A lysine, long and positively charged, sits among the leucine, valine and tyrosine side chains on one strand-rich face of cathepsin K. This cysteine protease, here from a percomorph fish, is our target, and the binder is a nanobody.

Target sequence: MPKQKQHCSYNAAAKTAECKGFEEIPEGNELALAAALSEVGPLSVAINAKGLQFQFYGQGIYYNPECNEDKLNHAMLLVGYGETPEGKKYWIVKNSHGVLWGQQGYIWIARDRENHCGIASDASYPLM

Starting nanobody: EVQLVESGGGLVQAGGSLRLSCVASGITLENSVNAWYRQPPGNERDWVATIVLERAFYADSVKGRFTVSRDNAKNTLYLQMNSLEPEDTATYYCWDFDAEIWGQGTLVTVSS

Modelled complex:
């Protein structure tokens, strides 16, 4: 069964994304995404991974002015979030491309930058 | 073969402590995302804690009482559980994102 995702809904067998007194994540709402992460743990997310900036990401906070929230084409695992001493906010996201890409396989995606690359558009529990 | 094996569960009185272990074979835990989940009797599986590199994240219900850690040399994930309460009664599972596998679980029963 294909999973429908803008909310806490779900598949039947392995893992159900039921709302445990938690409201569905409003599409594009980064505050709600952070709350969900803190309540239910790692989330599958999808982004628009457009252009060479994603391919060659090495370190730092990823911000790509060419991406948008319309064409989500790359799934990853959202595991946390943070903020630099200078106040720059980011999501901590694990790519599945091994430890040589990015920061040991992780990317820090700009957070609270208008749903950057669609990070808050299609979150769900990880599939089994 | 790839597997995760949890151990350390048992019966403990409220206020007590337990340390759970999860030994990985066939995969390496270092640089992966590892987590503990638990399934209370008759309920769905709930997230408990995640460790990524050297950062740990906790569900609010266990924050301050549970500590997740990883020993990369022993390829083992740990969960130190202190100040246990009856609502902590559950089967505890470890999870590895890169391999997309779960262990078989270890039962923790906290009595009043």
């Amino acid at each position: 069964m294909p999973k429908q995702k803008q909310h806490c809904s779900y598949n039947a067998a392995a893992k159900t994304a039921e709302c445990k007194g938690f409201e569905e994540i409003p599409e594009g709402n980064e505050l709600a995404l952070a709350a969900a992460l803190s309540e239910v743990g790692p989330l599958s997310v999808a982004i628009n991974a457009k252009g060479l900036q994603f391919q060659f990401y090495g370190q730092g906070i990823y911000y790509n002015p060419e991406c948008n929230e319309d064409k989500l084409n790359h799934a990853m695992l959202l595991v946390g979030y943070g903020e630099t001493p200078e106040g720059k906010k980011y999501w901590i996201v694990k790519n599945s491309h091994g430890v040589l890409w990015g920061q040991q396989g992780y990317i820090w995606i700009a957070r609270d930058r208008e749903n950057h690359c669609g990070i808050a558009s299609d979150a769900s529990y990880p599939l089994m | 073969e790839v597997q995760l094996v949890e151990s350390g569960g048992g019966l403990v009185q409220a206020g007590g402590s337990l340390r759970l272990s999860c030994v990985a074979s066939g995969i390496t835990l270092e640089n992966s995302v590892n987590a503990w989940y638990r399934q209370p009797p008759g309920n769905e599986r709930d997230w408990v804690a995640t460790i990524v590199l050297e950062r740990a994240f906790y569900a609010d219900s266990v924050k301050g009482r549970f500590t997740v850690s990883r020993d990369n040399a022993k390829n083992t994930l740990y969960l130190q559980m202190n100040s246990l309460e009856p609502e902590d009664t559950a089967t505890y599972y470890c999870w590895d994102f890169d391999a997309e596998i779960w262990g078989q679980g270890t039962l923790v029963t906290v009595s009043s």

Residues are numbered sequentially along each chain, not by an antibody scheme. Every structure and outcome here is a model's prediction, and none is a laboratory measurement. Each variant is made from, and compared with, the working design, the best one so far. We begin with a nanobody that the model cannot place reliably on the target.

## Variant 1: position 57

With p.Phe57Ile in CDR2, predicted affinity is higher. A credible binding pose appears, although Ile57 only grazes the target's Val79 and Gly80. Such light contact does little to explain the gain. This variant becomes the working design.

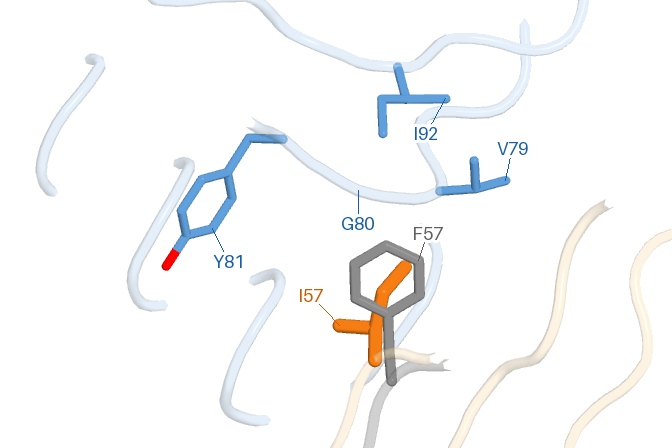
The p.Phe57Ile substitution near target Val79, Gly80 and Ile92, with the old side chain gray, the new one orange and target residues blue. In every panel, a dashed line is a polar contact in that particular model; some don't hold up in repeat predictions, and the text doesn't count them.

## Variant 2: position 55

The CDR2 substitution p.Arg55Ala lowers predicted affinity. Arg55 lies against the target's Ile92, and with alanine the pose becomes uncertain. Arginine has a long, nonpolar stem as well as a charge, and a methyl group probably cannot match its reach. Arg55 stays.

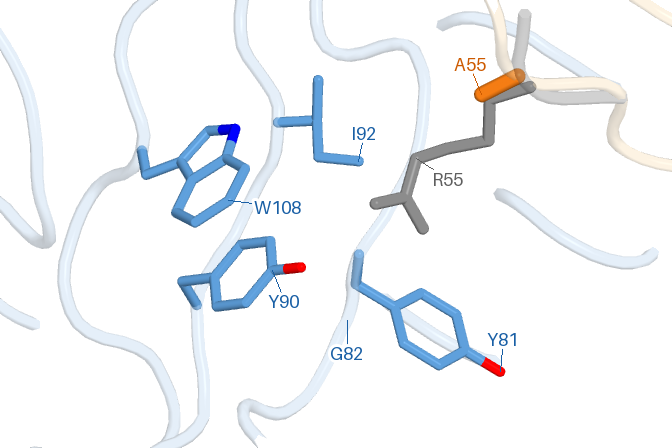
A close-up of p.Arg55Ala with target Tyr90, Ile92 and Trp108.

## Variant 3: position 55

Predicted affinity is also lower with p.Arg55Val. Again the arginine's contact with target Ile92 gives way to an unsettled pose. Valine is hydrophobic but short, which suggests that nonpolar character alone is insufficient. We keep arginine.

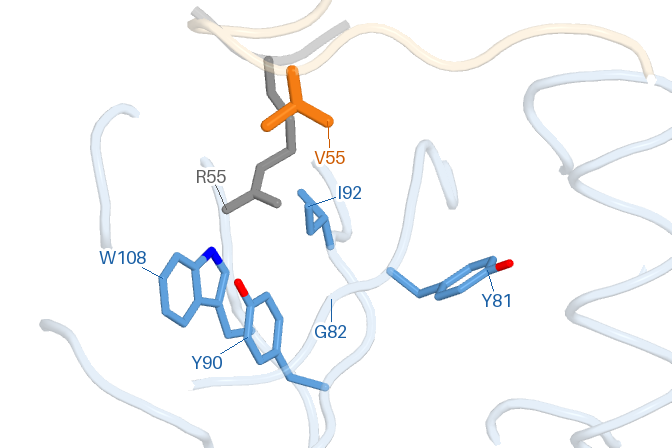
The p.Arg55Val substitution beside target Tyr90, Ile92 and Trp108.

## Variant 4: position 97

In CDR3, p.Phe97Ile gives much lower predicted affinity. The phenylalanine ring rests on the target's Pro42, Leu77 and Pro126, whereas isoleucine leaves no dependable pose. A broad, flat ring seems to cover this nonpolar patch better than a branched chain, and Phe97 is retained.

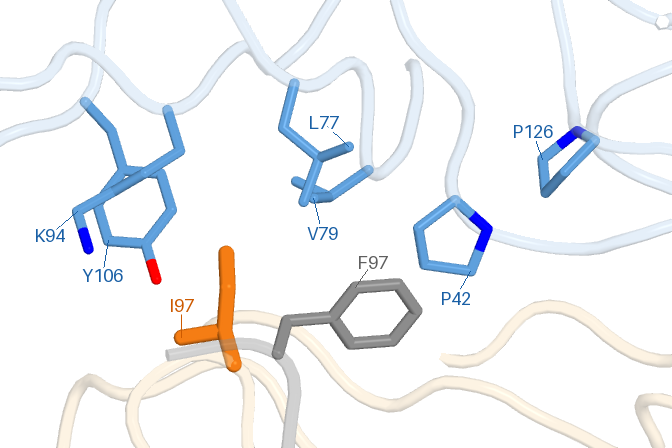
A view of p.Phe97Ile with target Pro42, Leu77 and Pro126.

## Variant 5: position 52

With p.Val52Ala in CDR2, predicted affinity is much higher. Alanine touches the same target residues as valine, Val79 and Tyr106, and the binder's Asn31 gains contact with target Val99. The smaller side chain may relieve crowding and let the neighbouring loop settle. The working design now carries Ile57 and Ala52.

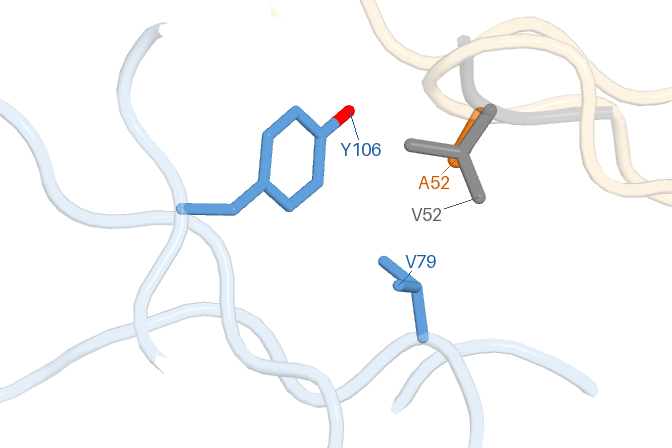
The p.Val52Ala substitution against target Val79 and Tyr106.

## Variant 6: position 97

The p.Phe97Tyr substitution makes predicted affinity lower. Tyrosine keeps target Leu77 but trades Pro42 and Pro126 for Lys94, and the pose shifts. The binder's Arg55 loses a hydrogen bond that it now makes to target Tyr90, its Trp95 moves from target Met128 to Leu77, and its Val33 reaches target Tyr106. The added hydroxyl plausibly suits the nonpolar patch poorly, so phenylalanine remains.

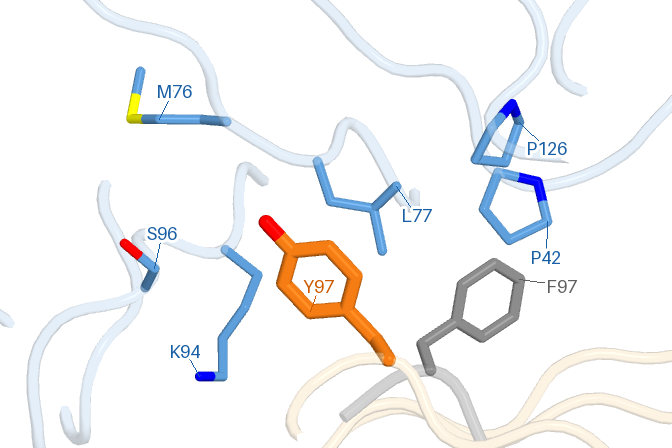
A close-up of p.Phe97Tyr with target Pro42, Leu77, Lys94 and Pro126.

## Variant 7: position 34

Predicted affinity is essentially unchanged by p.Asn34Thr in CDR1. Neither side chain makes lasting contact with the target. The binder's Phe97 loses touch with target Pro126, at no evident cost. The working design stays as it is.

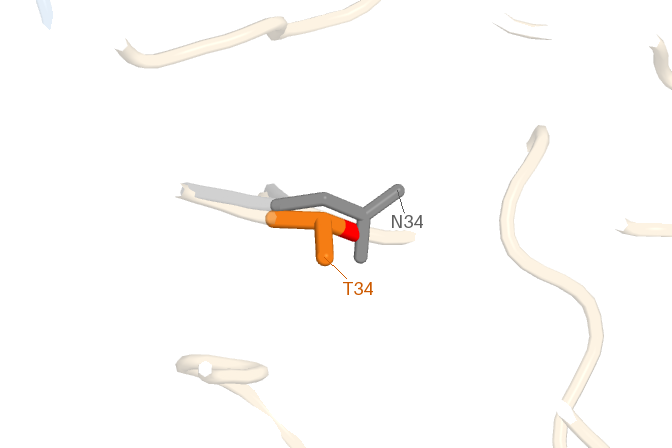
The p.Asn34Thr substitution, with the old binder laid onto the new pose and no target residue near enough to draw.

## Variant 8: position 32

For p.Ser32Arg in CDR1, predicted affinity is much lower. Serine brushes the target's Lys94 and Tyr106, while arginine brushes only Tyr106. The binder's Asn31 loses target Val99, although its Val33 gains Tyr106. A bulky positive group near the target's lysine may disturb the loop. Ser32 stays.

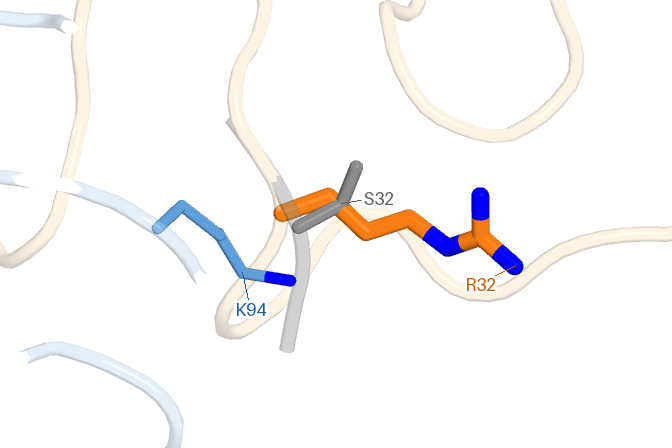
A view of p.Ser32Arg near target Lys94.

## Variant 9: position 52

With p.Ala52Leu, predicted affinity is lower. Leucine still meets target Val79 and Tyr106, and the binder's Val33 adds contact with Tyr106, so the contacts do not explain the decline. Since both valine and leucine trail alanine, space here is probably limited. We keep Ala52.

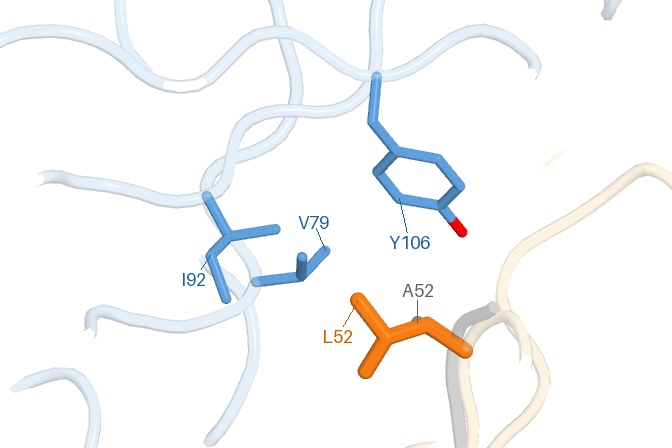
The p.Ala52Leu substitution with target Val79, Ile92 and Tyr106.

## Variant 10: positions 33, 97 and 98

Together, p.Val33Ile in CDR1 and p.Phe97Val and p.Asp98Glu in CDR3 give much lower predicted affinity. In the working design, Val33 nestles against target Leu77, Val79 and Lys94, Phe97 covers its nonpolar patch, and Asp98 forms a salt bridge with Lys94. The variant has no reliable pose. Losing the ring is a reasonable suspect after variant 4, but these substitutions cannot be judged separately. None is kept.

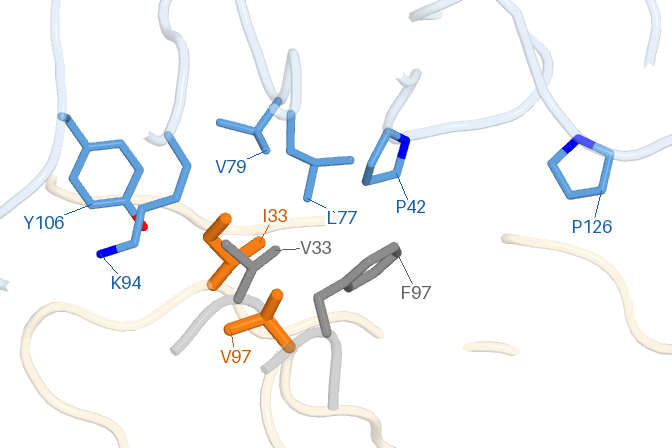
The p.Val33Ile and p.Phe97Val substitutions with target Pro42, Leu77, Val79, Lys94 and Pro126.

## Variant 11: position 33

Predicted affinity is much lower with p.Val33Glu. Valine's contacts with target Leu77, Val79 and Lys94 give way to an uncertain pose. Glutamate could in principle pair with the lysine, but burying a charge beside leucine and valine probably costs too much. Val33 remains.

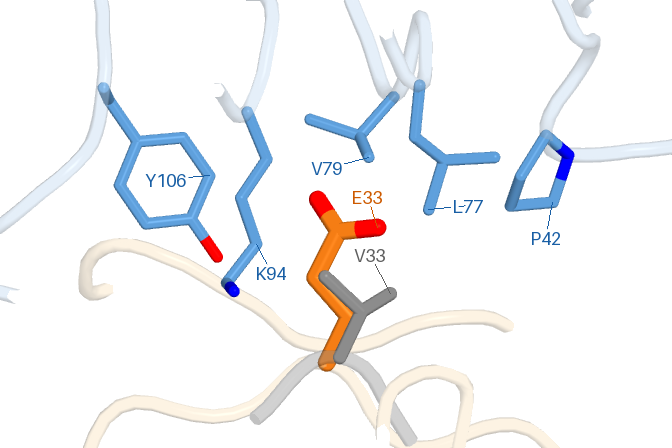
The p.Val33Glu variant laid onto the earlier design's pose, near target Leu77, Val79 and Lys94.

## Variant 12: position 98

The p.Asp98Thr substitution lowers predicted affinity. The salt bridge to target Lys94 disappears, threonine finds no stable partner, and the binder's Phe97 loses target Pro126. The binder's framework Arg45 gains a salt bridge to target Glu18 and contact with Met128, but also approaches the like-charged Lys20. These new contacts apparently cannot make up for the lost charge pair, and Asp98 stays.

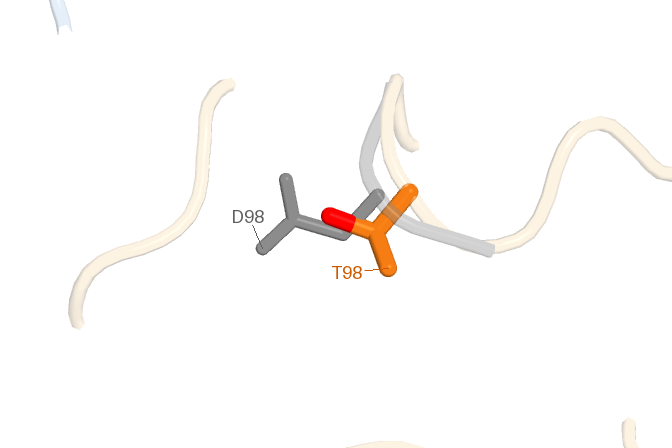
The p.Asp98Thr substitution, with the old binder laid onto the new pose and no target residue within drawing range.

## Variant 13: position 55

With p.Arg55Phe, predicted affinity is lower. The ring keeps target Ile92 and adds Val79, but cannot make arginine's hydrogen bond to Tyr90. The pose shifts: the binder's Ala52 loses target Val79 and its Phe97 loses Pro42 and Pro126, while its Arg45 gains Met128. Taken with alanine and valine, this suggests a preference for a long, flexible side chain with a polar tip. Arginine is retained.

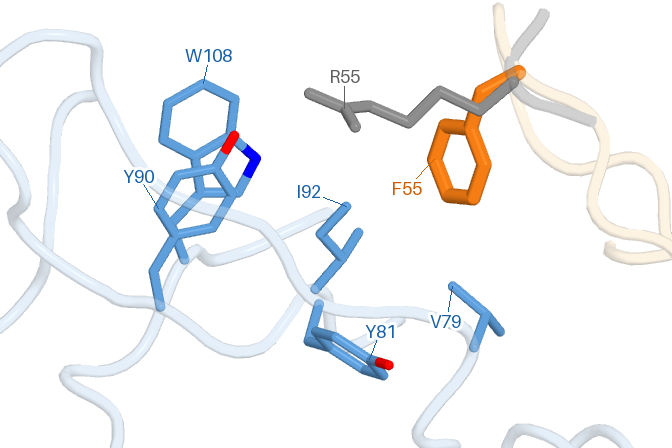
A close-up of p.Arg55Phe with target Val79, Tyr90 and Ile92.

## Variant 14: positions 34, 57 and 100

Combining p.Asn34Thr, p.Ile57Phe and, in CDR3, p.Glu100Ala gives much higher predicted affinity. Ile57 only skims target Val79, whereas Phe57 lies against Val79, Gly80 and Ile92. Positions 34 and 100 have no persistent target contact before or after.

The ring's packing is an appealing explanation, but no substitution can take sole credit. Thr34 alone made no real difference, Ala100 is never tested alone, and phenylalanine trailed isoleucine in variant 1. The value of Phe57 may therefore depend on the surrounding sequence, which now includes Ala52. All three substitutions enter the working design.

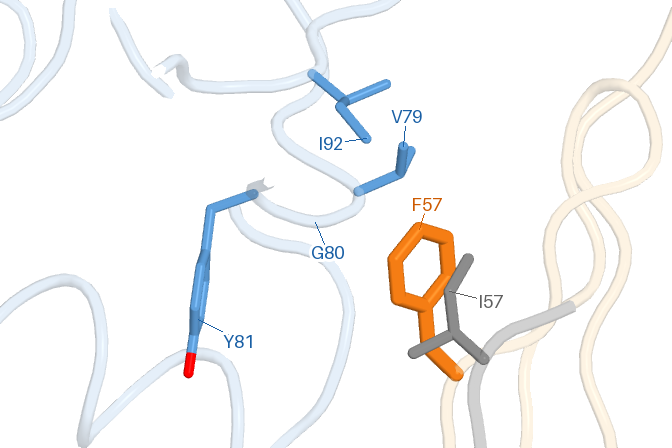
The p.Ile57Phe substitution with target Val79, Gly80 and Ile92.

## Variant 15: position 97

Predicted affinity is much lower for p.Phe97Leu. Leucine keeps target Pro42 and Leu77 but misses Pro126. That contact also lapses harmlessly in variant 7, so its loss is unlikely to be the whole explanation. As with isoleucine, the missing aromatic surface probably matters. Phe97 stays.

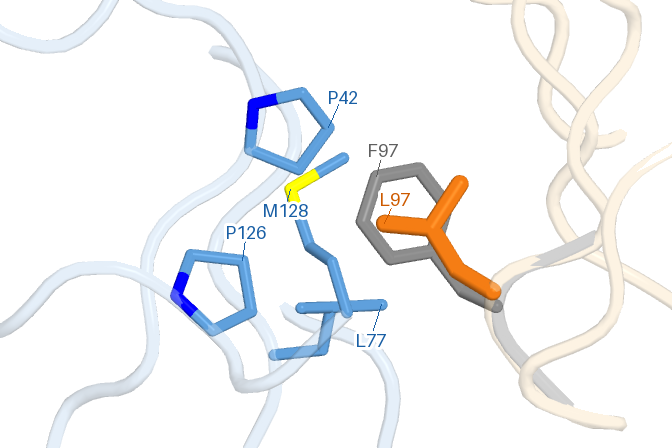
A view of p.Phe97Leu with target Pro42, Leu77 and Pro126.

## Variant 16: position 31

In CDR1, p.Asn31Glu leaves predicted affinity about the same. Both residues touch target Val99 and hydrogen-bond to Lys94 through the backbone. A bond that does not use the binder's side chain may explain the tolerance. The working design keeps Asn31.

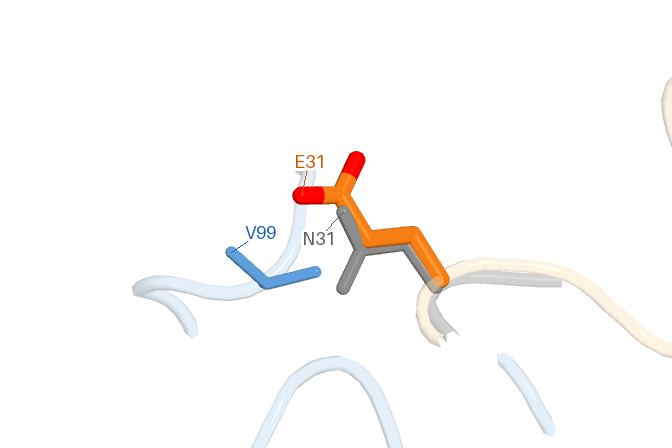
The p.Asn31Glu substitution beside target Val99.

## Variant 17: position 33

With p.Val33Trp, predicted affinity is much lower. Valine now sits among target Leu77, Val79, Lys94 and Tyr106, and with tryptophan the model cannot settle on a pose. The indole is probably too large for this enclosed space. Valine stays.

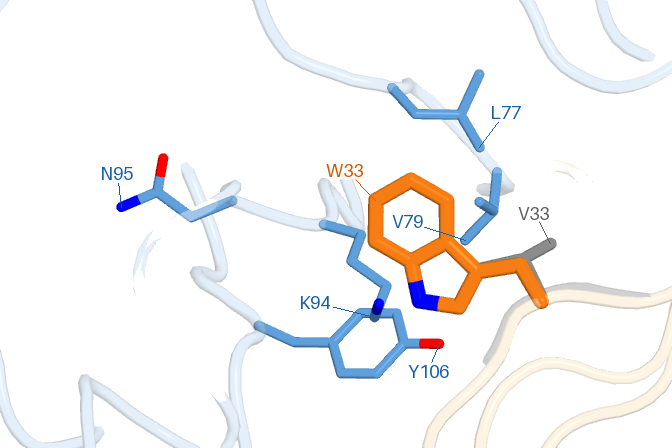
The p.Val33Trp variant laid onto the earlier design's pose, near target Leu77, Val79, Lys94 and Tyr106.

## What the predictions favor

The best design overall is variant 14, with a confidently modelled interface and much higher predicted affinity than the start. Position 57 has returned to phenylalanine, so the net substitutions are p.Asn34Thr, p.Val52Ala and p.Glu100Ala.

Final nanobody: EVQLVESGGGLVQAGGSLRLSCVASGITLENSVTAWYRQPPGNERDWVATIALERAFYADSVKGRFTVSRDNAKNTLYLQMNSLEPEDTATYYCWDFDAAIWGQGTLVTVSS

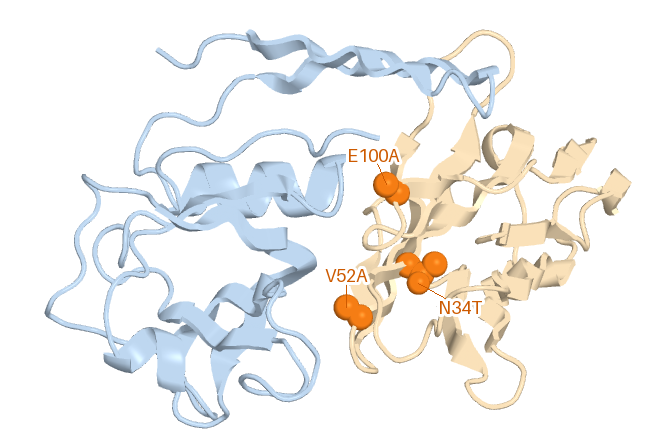
The whole final complex, with the target pale blue, the binder pale orange and side chains that differ from the start as orange spheres.

The predictions favor closely fitted nonpolar side chains over the target's Leu77 and Val79. The binder's Val33 is compact and uncharged, its Ala52 is small beside target Val79 and Tyr106, and its Phe97 spreads a plain aromatic ring over target Pro42, Leu77 and Pro126. Phe57 covers target Val79, Gly80 and Ile92, though its benefit is not isolated.

Polar contacts complete the fit. Target Lys94 takes a salt bridge from the binder's Asp98 and a backbone hydrogen bond from its residue 31. The binder's Arg55 lies along target Tyr90 and Ile92 and hydrogen-bonds to the tyrosine.

Other binder contacts are present but untested: Tyr37, Trp95 and Trp102 meet target Met128, Trp47 spans target Ser38 to Pro42, Thr50 touches target Pro42, and Leu53 meets target Gln104 and Tyr106.

On the binder, the predictions argue against charge or great bulk at 33, arginine at 32, side chains larger than alanine at 52, and purely nonpolar replacements at 55. They also disfavor an aliphatic chain or added hydroxyl at 97, and losing the negative charge at 98 that pairs with the target's lysine.